# Nanobody substitutions against a Phytoactinopolyspora transcriptional regulator

The target was a winged helix-turn-helix transcriptional regulator from Phytoactinopolyspora, possibly a single domain of it.

Target sequence: MTANTFDPNAGGPGYIYLKLADHVVALIDAGRLRPGAQLWPERQMATRFRVSIGTARRATEELRQRGLVVTLPAKGTYITCPAGPTEPDPEQPSNGQGSR

Starting nanobody (both chains numbered sequentially): QVQLVESGGGLVQAGGSLRLSCAASGSISNIKAMGWYRQAPGKQRELVAVIIGNVIPIYADSVEGRSTISSDNAKNTVYLQLSSLKPEDTAVYYCNAIERDRSGGNPQLDYWGQGTQVTVSS

Backbone model:
Amino acid sequence: MTANTFDPNAGGPGYIYLKLADHVVALIDAGRLRPGAQLWPERQMATRFRVSIGTARRATEELRQRGLVVTLPAKGTYITCPAGPTEPDPEQPSNGQGSR
Amino acid sequence: QVQLVESGGGLVQAGGSLRLSCAASGSISNIKAMGWYRQAPGKQRELVAVIIGNVIPIYADSVEGRSTISSDNAKNTVYLQLSSLKPEDTAVYYCNAIERDRSGGNPQLDYWGQGTQVTVSS
């Protein structure tokens, strides 16, 4: 799926909150959500991606469990540095990935 | 448990500068963010600056351009340099640390220092 669109009813089987979390990961990988950017508040996420607030909350919790976001008290949720960016991060060239 | 020790507060003239320090100790291996909040009398506690993963600074709009947050990973200490201080910067400044809780049920734990007073006189 493209990183710019999300349809909660599209794709294969699985929980909607996991599909939403994977979509956000795709946005991060594509550079559309950069480290230090603020993730949408849960209400805005629910509206943007046409999911329930409960689903948006569960997706955000999943991202925290993966270490991809951190929630700052009284401020909101922010994209973290990828784990080990000095180790793996130079390997995401978009056009050069035809080789292994 | 994580313990946080703040230092560097005090009385400063408007236009002056201060450097706050916060040292973390205890079970600190899972700290994912550290920083500073402040609370002025009659106001809600608000973010001043936080550093995520010892790399990514986040600043409140009210201090952007006149504050710098940095970390010393070897000492598990974060520093906040405030310059061009204004009377509205008068507040109690609290160190905050956020630990990733790997238990799954509560993905984050927050820790707070006791606070240090910053008073900016005109």
């Amino acid at each position: 799926m493209t990183a710019n669109t999300f349809d909660p009813n599209a794709g294969g089987p699985g929980y909607i909150y996991l599909k939403l979390a994977d979509h956000v990961v795709a946005l991060i990988d594509a550079g559309r959500l950069r480290p230090g950017a603020q993730l949408w508040p849960e209400r805005q996420m629910a509206t943007r991606f046409r999911v329930s607030i409960g689903t948006a909350r569960r997706a955000t919790e999943e991202l925290r469990q993966r270490g991809l976001v951190v929630t700052l008290p009284a401020k909101g949720t922010y994209i973290t540095c990828p784990a080990g960016p000095t180790e793996p991060d130079p390997e995401q060239p978009s056009n050069g990935q035809g080789s292994r | 448990q994580v313990q946080l020790v703040e230092s560097g507060g005090g009385l400063v003239q408007a236009g002056g500068s201060l450097r706050l320090s916060c040292a973390a100790s205890g079970s600190i291996s899972n700290i994912k963010a550290m920083g500073w909040y402040r609370q002025a009398p009659g106001k809600q506690r608000e973010l001043v600056a936080v550093i995520i993963g010892n790399v990514i600074p986040i600043y409140a709009d009210s201090v952007e351009g006149r504050s710098t947050i940095s970390s010393d990973n070897a000492k598990n200490t974060v520093y906040l340099q405030l310059s061009s201080l204004k009377p509205e910067d008068t507040a109690v400044y609290y160190c905050n640390a956020i630990e990733r809780d790997r238990s799954g049920g509560n993905p984050q734990l927050d820790y707070w220092g006791q606070g240090t007073q910053v008073t900016v006189s005109s």

All structures and binding outcomes here are computational predictions, and none comes from an assay.

## The strand face and its edges

Trial 1 made the CDR2 substitution I58H, which was predicted to weaken binding. Binder Ile58 had rested against Leu72 and Tyr78 on the target's strands, whereas histidine reached only Tyr78. Neighboring contacts with target Val70, Leu72 and Pro73 also lapsed, although binder Lys32 gained one with Val70. The polar ring probably suited this nonpolar patch less well, and the starting design remained the incumbent.

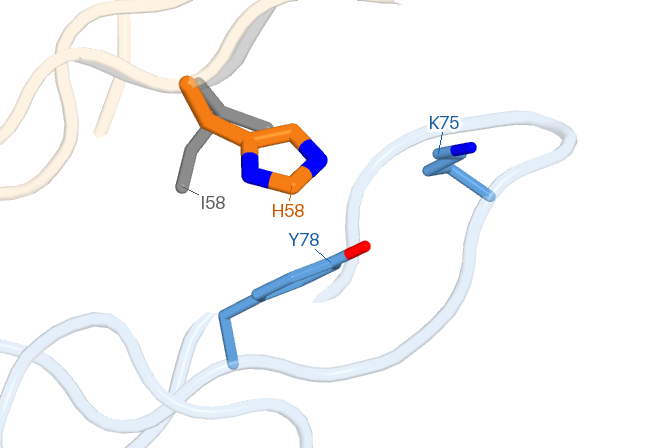
Binder I58H near target Lys75 and Tyr78, with the old binder overlaid on the new pose, the old side chain gray, the new one orange and target residues blue. Dashes in these pictures mark polar contacts in a single prediction; some don't hold up in repeat predictions, and the text doesn't count them.

Trial 2 combined V55L in CDR2 with Q108A in CDR3, and the modelled interaction became far weaker. No reliable pose emerged. Binder Val55 had made no steady contact, but Gln108 had lain against target Arg64 and Thr71 and hydrogen-bonded to the Thr71 backbone. Alanine's side chain cannot form that bond, a plausible cause that was not tested alone.

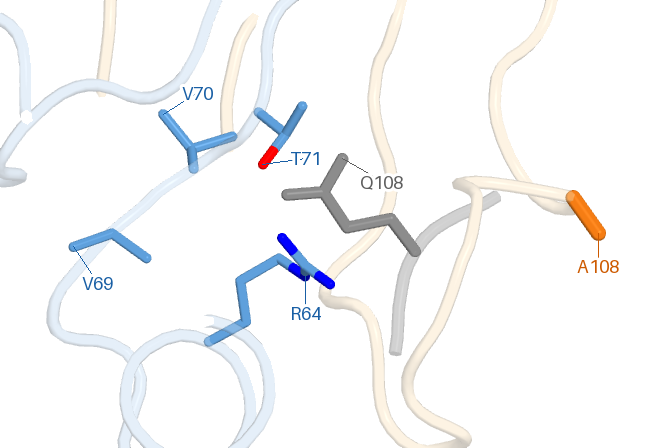
Binder Q108A overlaid on the earlier pose, near target Arg64, Val69, Val70 and Thr71.

In trial 3, the CDR3 substitution I98V was predicted to be tolerated, without advantage. Isoleucine had spanned target Val70, Leu72 and Pro73, while the shorter valine retained only Val70. Binder Leu47 also lost target Leu72, and binder Pro107 lost target Arg64. These contacts were apparently dispensable, but the incumbent was kept.

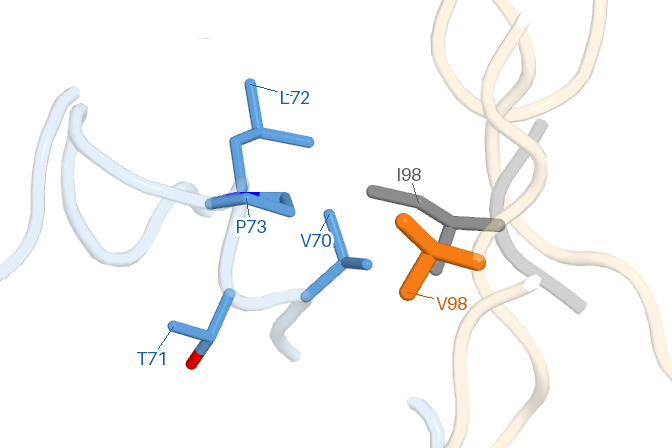
Binder I98V near target Val70, Thr71, Leu72 and Pro73.

Trial 4 paired I56T in CDR2 with I98L and gave a large predicted loss. The variant could not be placed on the target with confidence. Binder Ile56 had covered the target loop residues Pro35 and Thr80, and Ile98 the patch around Val70. Either threonine's polarity or leucine's different branching could have disturbed this packing.

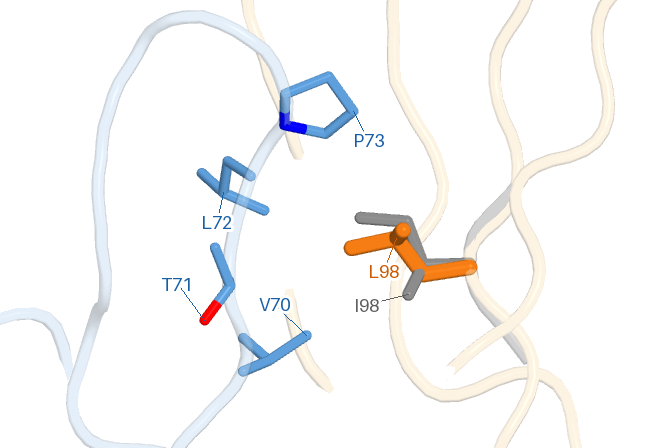
Binder I98L overlaid on the earlier pose, near target Val70, Thr71, Leu72 and Pro73.

Trial 5 introduced K32Q in CDR1 and N106S in CDR3, and the variant was predicted to bind better. Binder Lys32 had lacked a steady contact, whereas glutamine settled against target Val70. Position 106 made no steady contact before or after, and binder Ile98 lost target Pro73. A neutral side chain may have been easier to accommodate beside valine, though neither substitution was isolated. Both were carried forward.

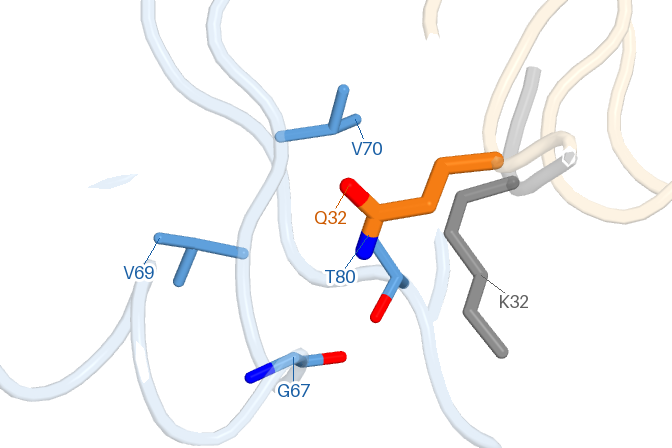
Binder K32Q near target Gly67, Val69, Val70 and Thr80.

Trial 6 combined I98V with D101S, both in CDR3, and left predicted binding essentially unchanged. Valine again held target Val70 while giving up Leu72. Binder Asp101 had only grazed Gln65 on the target's helix, so serine's lack of a steady contact probably cost little. The incumbent stayed.

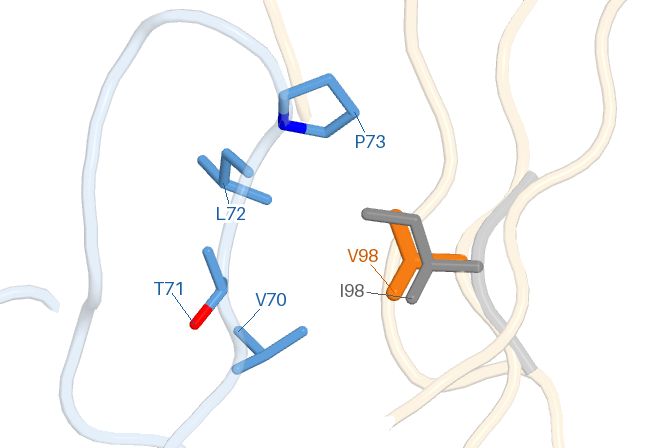
Binder I98V near target Val70, Thr71, Leu72 and Pro73.

Trial 7 joined I58V to the CDR3 substitution D110H, with a neutral predicted effect. Binder Ile58 had contacted only target Tyr78 in the incumbent, while valine added Leu72 and Lys75. Histidine packed against target Pro73, which aspartate had merely brushed, and binder Gln108 reached target Val70. Possibly offsetting this, binder Ile52 lost target Thr80 and binder Ile98 lost target Leu72. Neither substitution was retained.

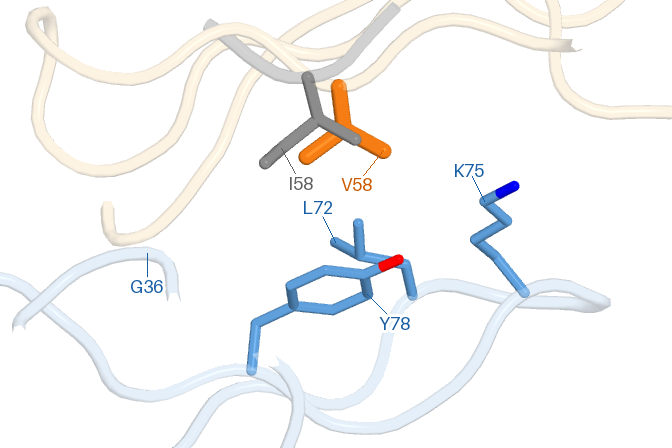
Binder I58V near target Gly36, Leu72, Lys75 and Tyr78.

## The helix end and nearby loops

In trial 8, the CDR3 substitution R100L was predicted to strengthen binding. Arginine had hydrogen-bonded to the backbone of target Gln65 and Arg66, at the end of the helix, and lain against Gly67. Leucine kept only the Gly67 contact, but binder Arg102 now bonded to the target's Gln65 backbone. The loop thus seemed to gain a nonpolar cover for the glycine while another arginine took over the polar role. Leu100 entered the incumbent.

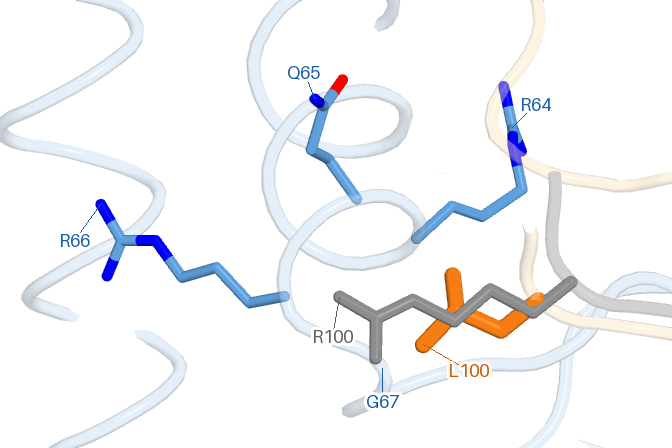
Binder R100L near target Arg64, Gln65, Arg66 and Gly67.

Trial 9 tested Q32S with the CDR3 substitution P107T, a pair predicted to be damaging. Binder Gln32 had bonded to the backbone of target Gly67 and packed against Val70; serine, probably too short, only skimmed Val70. Threonine gave up proline's packing on target Arg64 and Gln65 for a marginal contact with Glu61. Binder Arg102 also lost its bond to the target's Gln65 backbone, so the loss could not be assigned to one site.

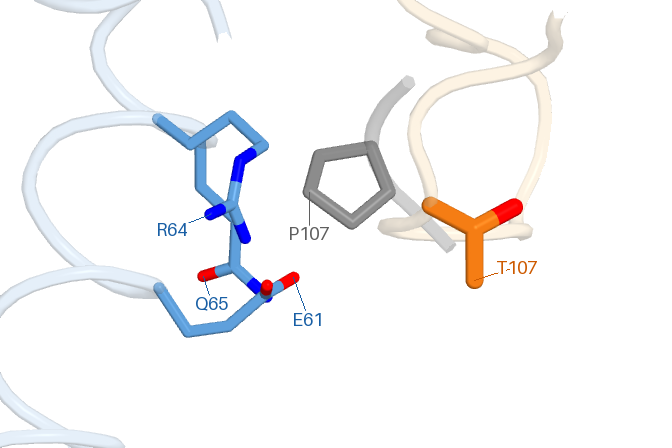
Binder P107T near target Glu61, Arg64 and Gln65.

Trial 10 brought together G53S in CDR2 and G105P in CDR3, for a predicted gain. Glycine 53 of the binder had scarcely reached target Cys81, whereas serine packed against that loop residue and hydrogen-bonded to its backbone. Binder Pro105, like the glycine before it, made no steady contact but may have stiffened CDR3. The backbone of binder Arg102 gained a bond to target Gln65, and binder Gln108 gained packing on target Arg64. Both substitutions were adopted, with their separate contributions unknown.

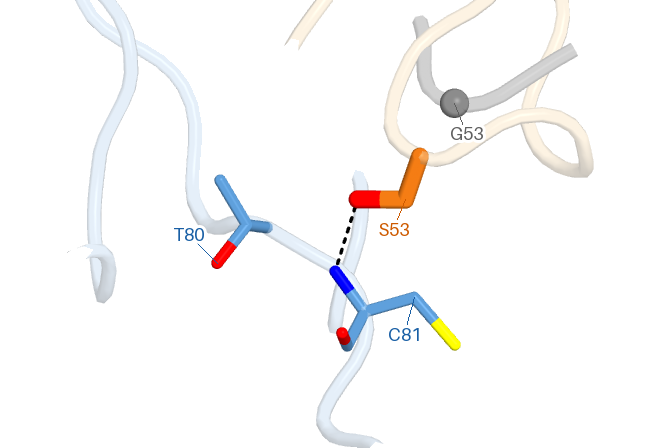
Binder G53S near target Thr80 and Cys81.

With R102S and Q108D in trial 11, the modelled interaction got weaker. Serine preserved the bond from the binder's backbone to target Gln65, but lost arginine's side-chain bond and packing there. Aspartate formed a salt bridge with target Arg64 and still lay against it, yet gave up glutamine's packing and backbone bond at target Thr71. The new charge pair apparently did not make up for these losses.

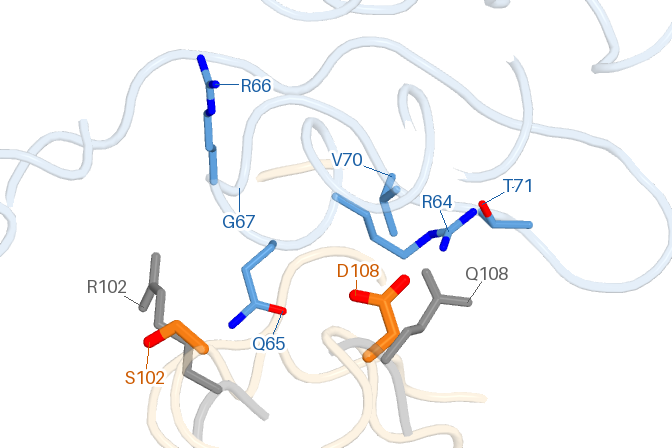
Binder Q108D and R102S near target Arg64, Gln65, Arg66, Gly67, Val70 and Thr71.

Trial 12 made the adjacent CDR3 substitutions S106T and P107G, which were predicted to be advantageous. Binder Ser106 had just touched target Glu61, whereas Thr106 bonded through its backbone to target Arg64. Glycine surrendered most of proline's packing on target Glu61, Arg64 and Gln65. A backbone bond to target Gln65 passed from binder Arg102 to Gly104, and binder Leu100 gained packing on target Gly67. Added flexibility may have let the loop present its main chain to the helix, and the pair joined the incumbent.

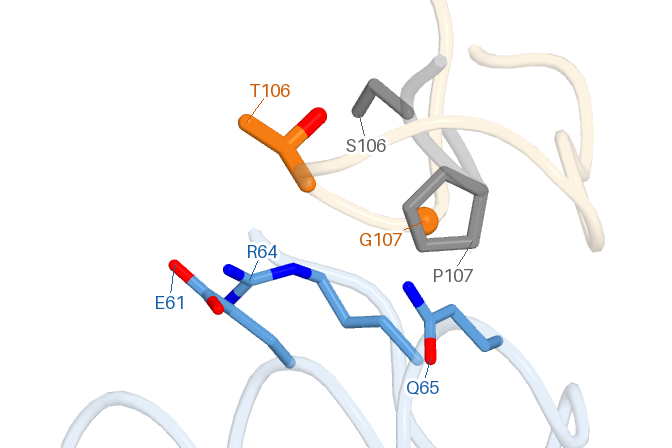
Binder P107G and S106T near target Glu61, Arg64 and Gln65.

## The Val70 patch and its surroundings

Trial 13 combined I52R in CDR2 with D110A, and the variant was predicted to bind far worse. It yielded no dependable pose. Binder Ile52 had nestled among target Val70, Tyr78 and Thr80, while Asp110 had only brushed target Pro73. A long, charged side chain in that largely nonpolar site was the likelier cause, although it was not isolated.

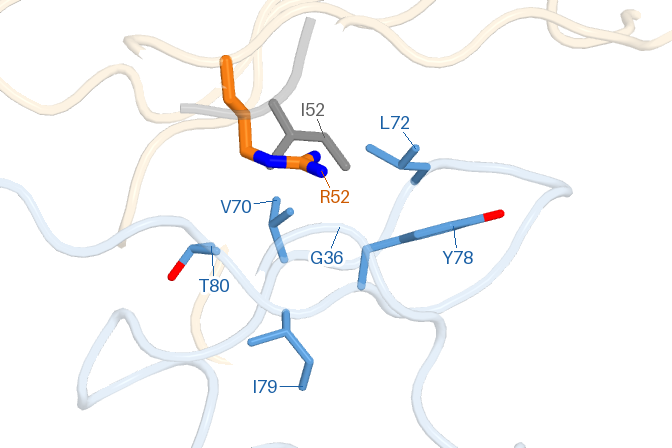
Binder I52R overlaid on the earlier pose, near target Gly36, Val70, Leu72, Tyr78, Ile79 and Thr80.

Trial 14 paired A33V in CDR1 with L100P and produced a predicted loss. Valine packed against target Val70 and Leu72, which alanine had hardly reached, but binder Gln32 shifted from Val70 toward target Gly67 and binder Ile98 lost Leu72. Proline kept leucine's contact with target Gly67 but not with Gln65. Crowding by valine or a backbone constrained by proline could each have contributed.

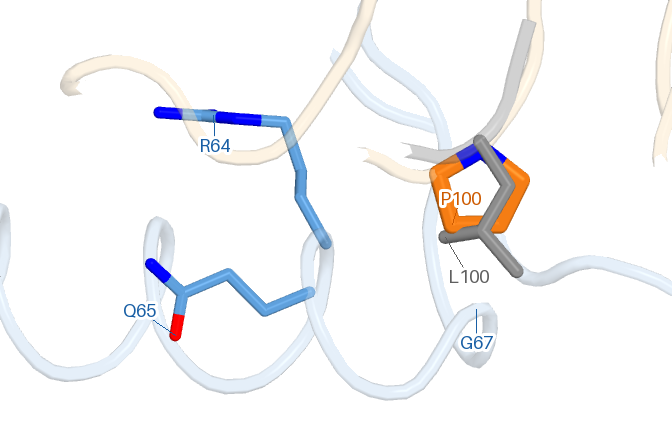
Binder L100P near target Arg64, Gln65 and Gly67.

In trial 15, the CDR2 substitutions V50I and I52V made no appreciable difference to predicted binding. Binder position 50 stayed against target Leu72. Valine at binder position 52 kept target Val70 and exchanged Tyr78 and Thr80 for Leu72. The patch seemed to accept this redistribution of aliphatic bulk, and the incumbent was retained.

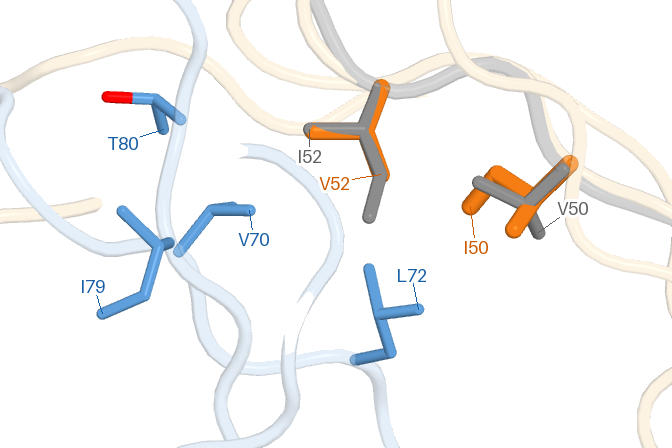
Binder I52V and V50I near target Val70, Leu72, Ile79 and Thr80, with the old binder overlaid on the new pose.

Trial 16 made the single substitution R102E, which was predicted to weaken binding greatly. Arginine had hydrogen-bonded to the backbone of target Gln65 and Arg66; glutamate made no steady contact, and the nanobody adopted a different pose. The C-terminal end of a helix exposes carbonyl oxygens, which would be expected to favor a positive hydrogen-bond donor and repel a carboxylate.

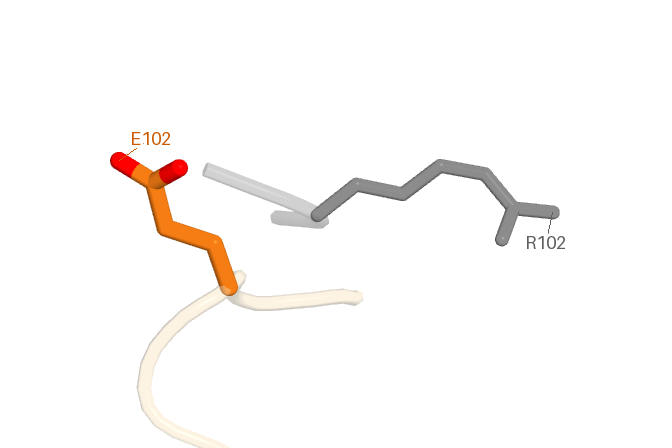
Binder R102E, with the old binder overlaid on the new pose and no target residue close enough to be drawn.

A33I and G107L, tested together in trial 17, gave a large predicted loss. Isoleucine packed against target Val70 and leucine against target Gln65, where the smaller residues had made only light contact, but the pose shifted. Binder Gln32 lost target Gly67 and Val70, and framework Tyr37 lost its bond to the target's Pro73 backbone. Binder Ile58 gained target Leu72, and the backbone of binder Tyr59 bonded to target Lys75. Extra bulk at either site may have pushed the nanobody out of register.

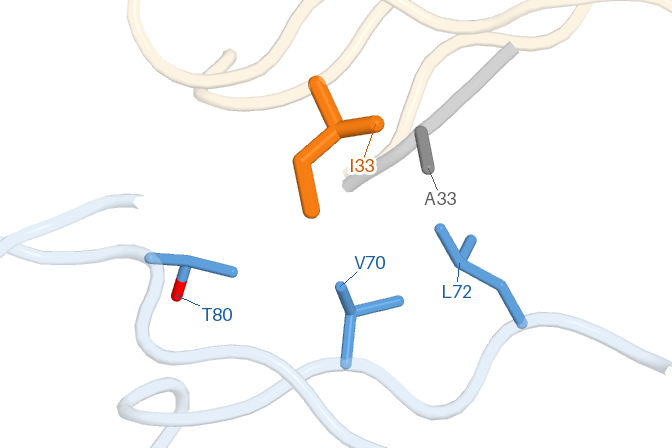
Binder A33I near target Val70, Leu72 and Thr80.

Trial 18 combined S53T with I98R, and the modelled interaction weakened sharply. Threonine lay against target Thr80, abandoning serine's packing and bond at Cys81. Arginine kept target Val70, reached Pro73 and bonded to the Thr71 backbone, but lost isoleucine's contact with Leu72. Either the missing Cys81 bond or a charge on the nonpolar patch could have outweighed the new contacts.

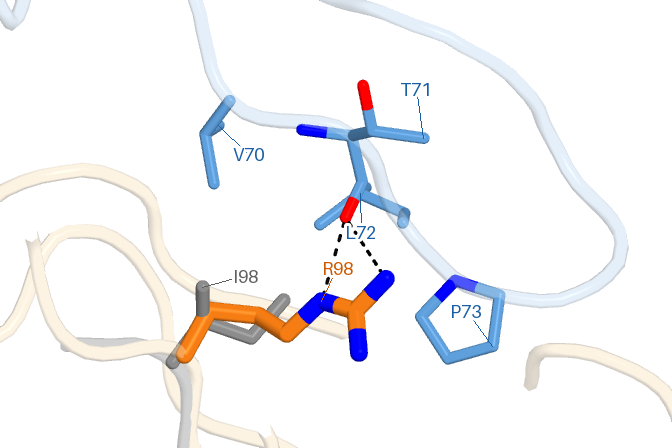
Binder I98R near target Val70, Thr71, Leu72 and Pro73.

In trial 19, D110S was predicted to be tolerated, with no gain. Serine, like aspartate, only grazed target Pro73, suggesting that neither charge nor contact mattered much at this binder position. The incumbent stood.

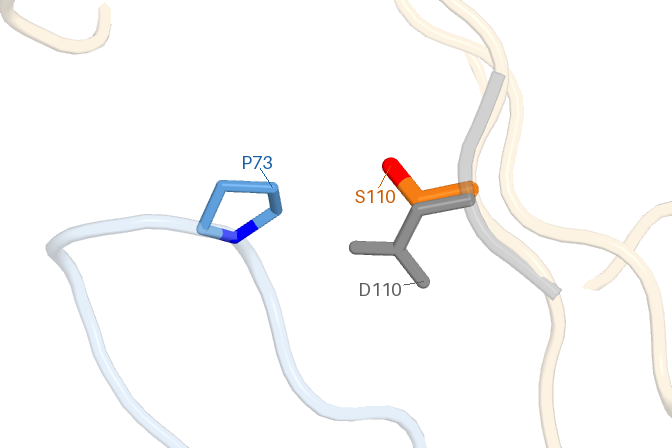
Binder D110S near target Pro73.

## The resulting interface

The best design came from trial 12 and carried K32Q, G53S, R100L, G105P, N106T (by way of serine) and P107G. It was predicted to bind far better than the starting nanobody, with a confidently modelled interface.

Best design: QVQLVESGGGLVQAGGSLRLSCAASGSISNIQAMGWYRQAPGKQRELVAVIISNVIPIYADSVEGRSTISSDNAKNTVYLQLSSLKPEDTAVYYCNAIELDRSGPTGQLDYWGQGTQVTVSS

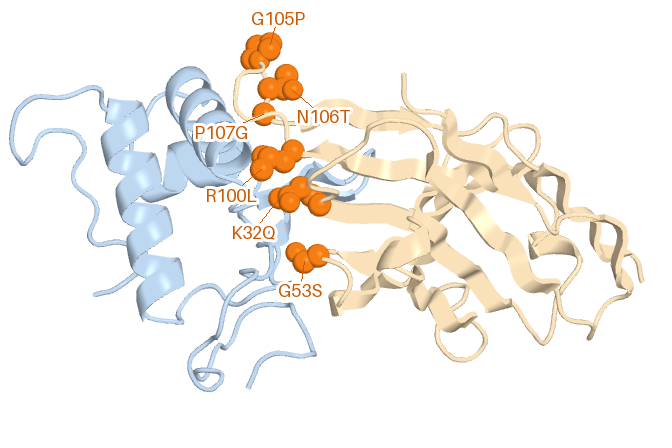
The whole complex, with the target pale blue, the binder pale orange and side chains that differ from the start shown as orange spheres.

The predictions favored aliphatic side chains at binder positions 50, 52, 58 and 98, covering target Val70, Leu72 and Tyr78. Valine was tolerated at 98 alone, and at 52 and 58 in paired substitutions. Binder Leu47, Val55, Ile56 and Trp112 extended this cover to target Lys75, Cys81, Pro35 and Pro73, respectively.

Around that core, the favored design bonded to exposed target backbone: binder Gln32 to Gly67, Tyr37 to Pro73, Ser53 to Cys81 and Gln108 to Thr71. At the target's helix end, the predictions favored leucine at binder position 100 and arginine at 102, in a loop whose Gly104 and Thr106 offered main-chain bonds to target Gln65 and Arg64. Binder position 110 appeared permissive.

The clearest substitutions to avoid were glutamate at binder position 102 and histidine at 58, each predicted to be damaging alone. Paired substitutions argued more tentatively against arginine at 52 or 98, leucine at 98 or 107, larger residues at 33 or 53, and replacement of Gln108.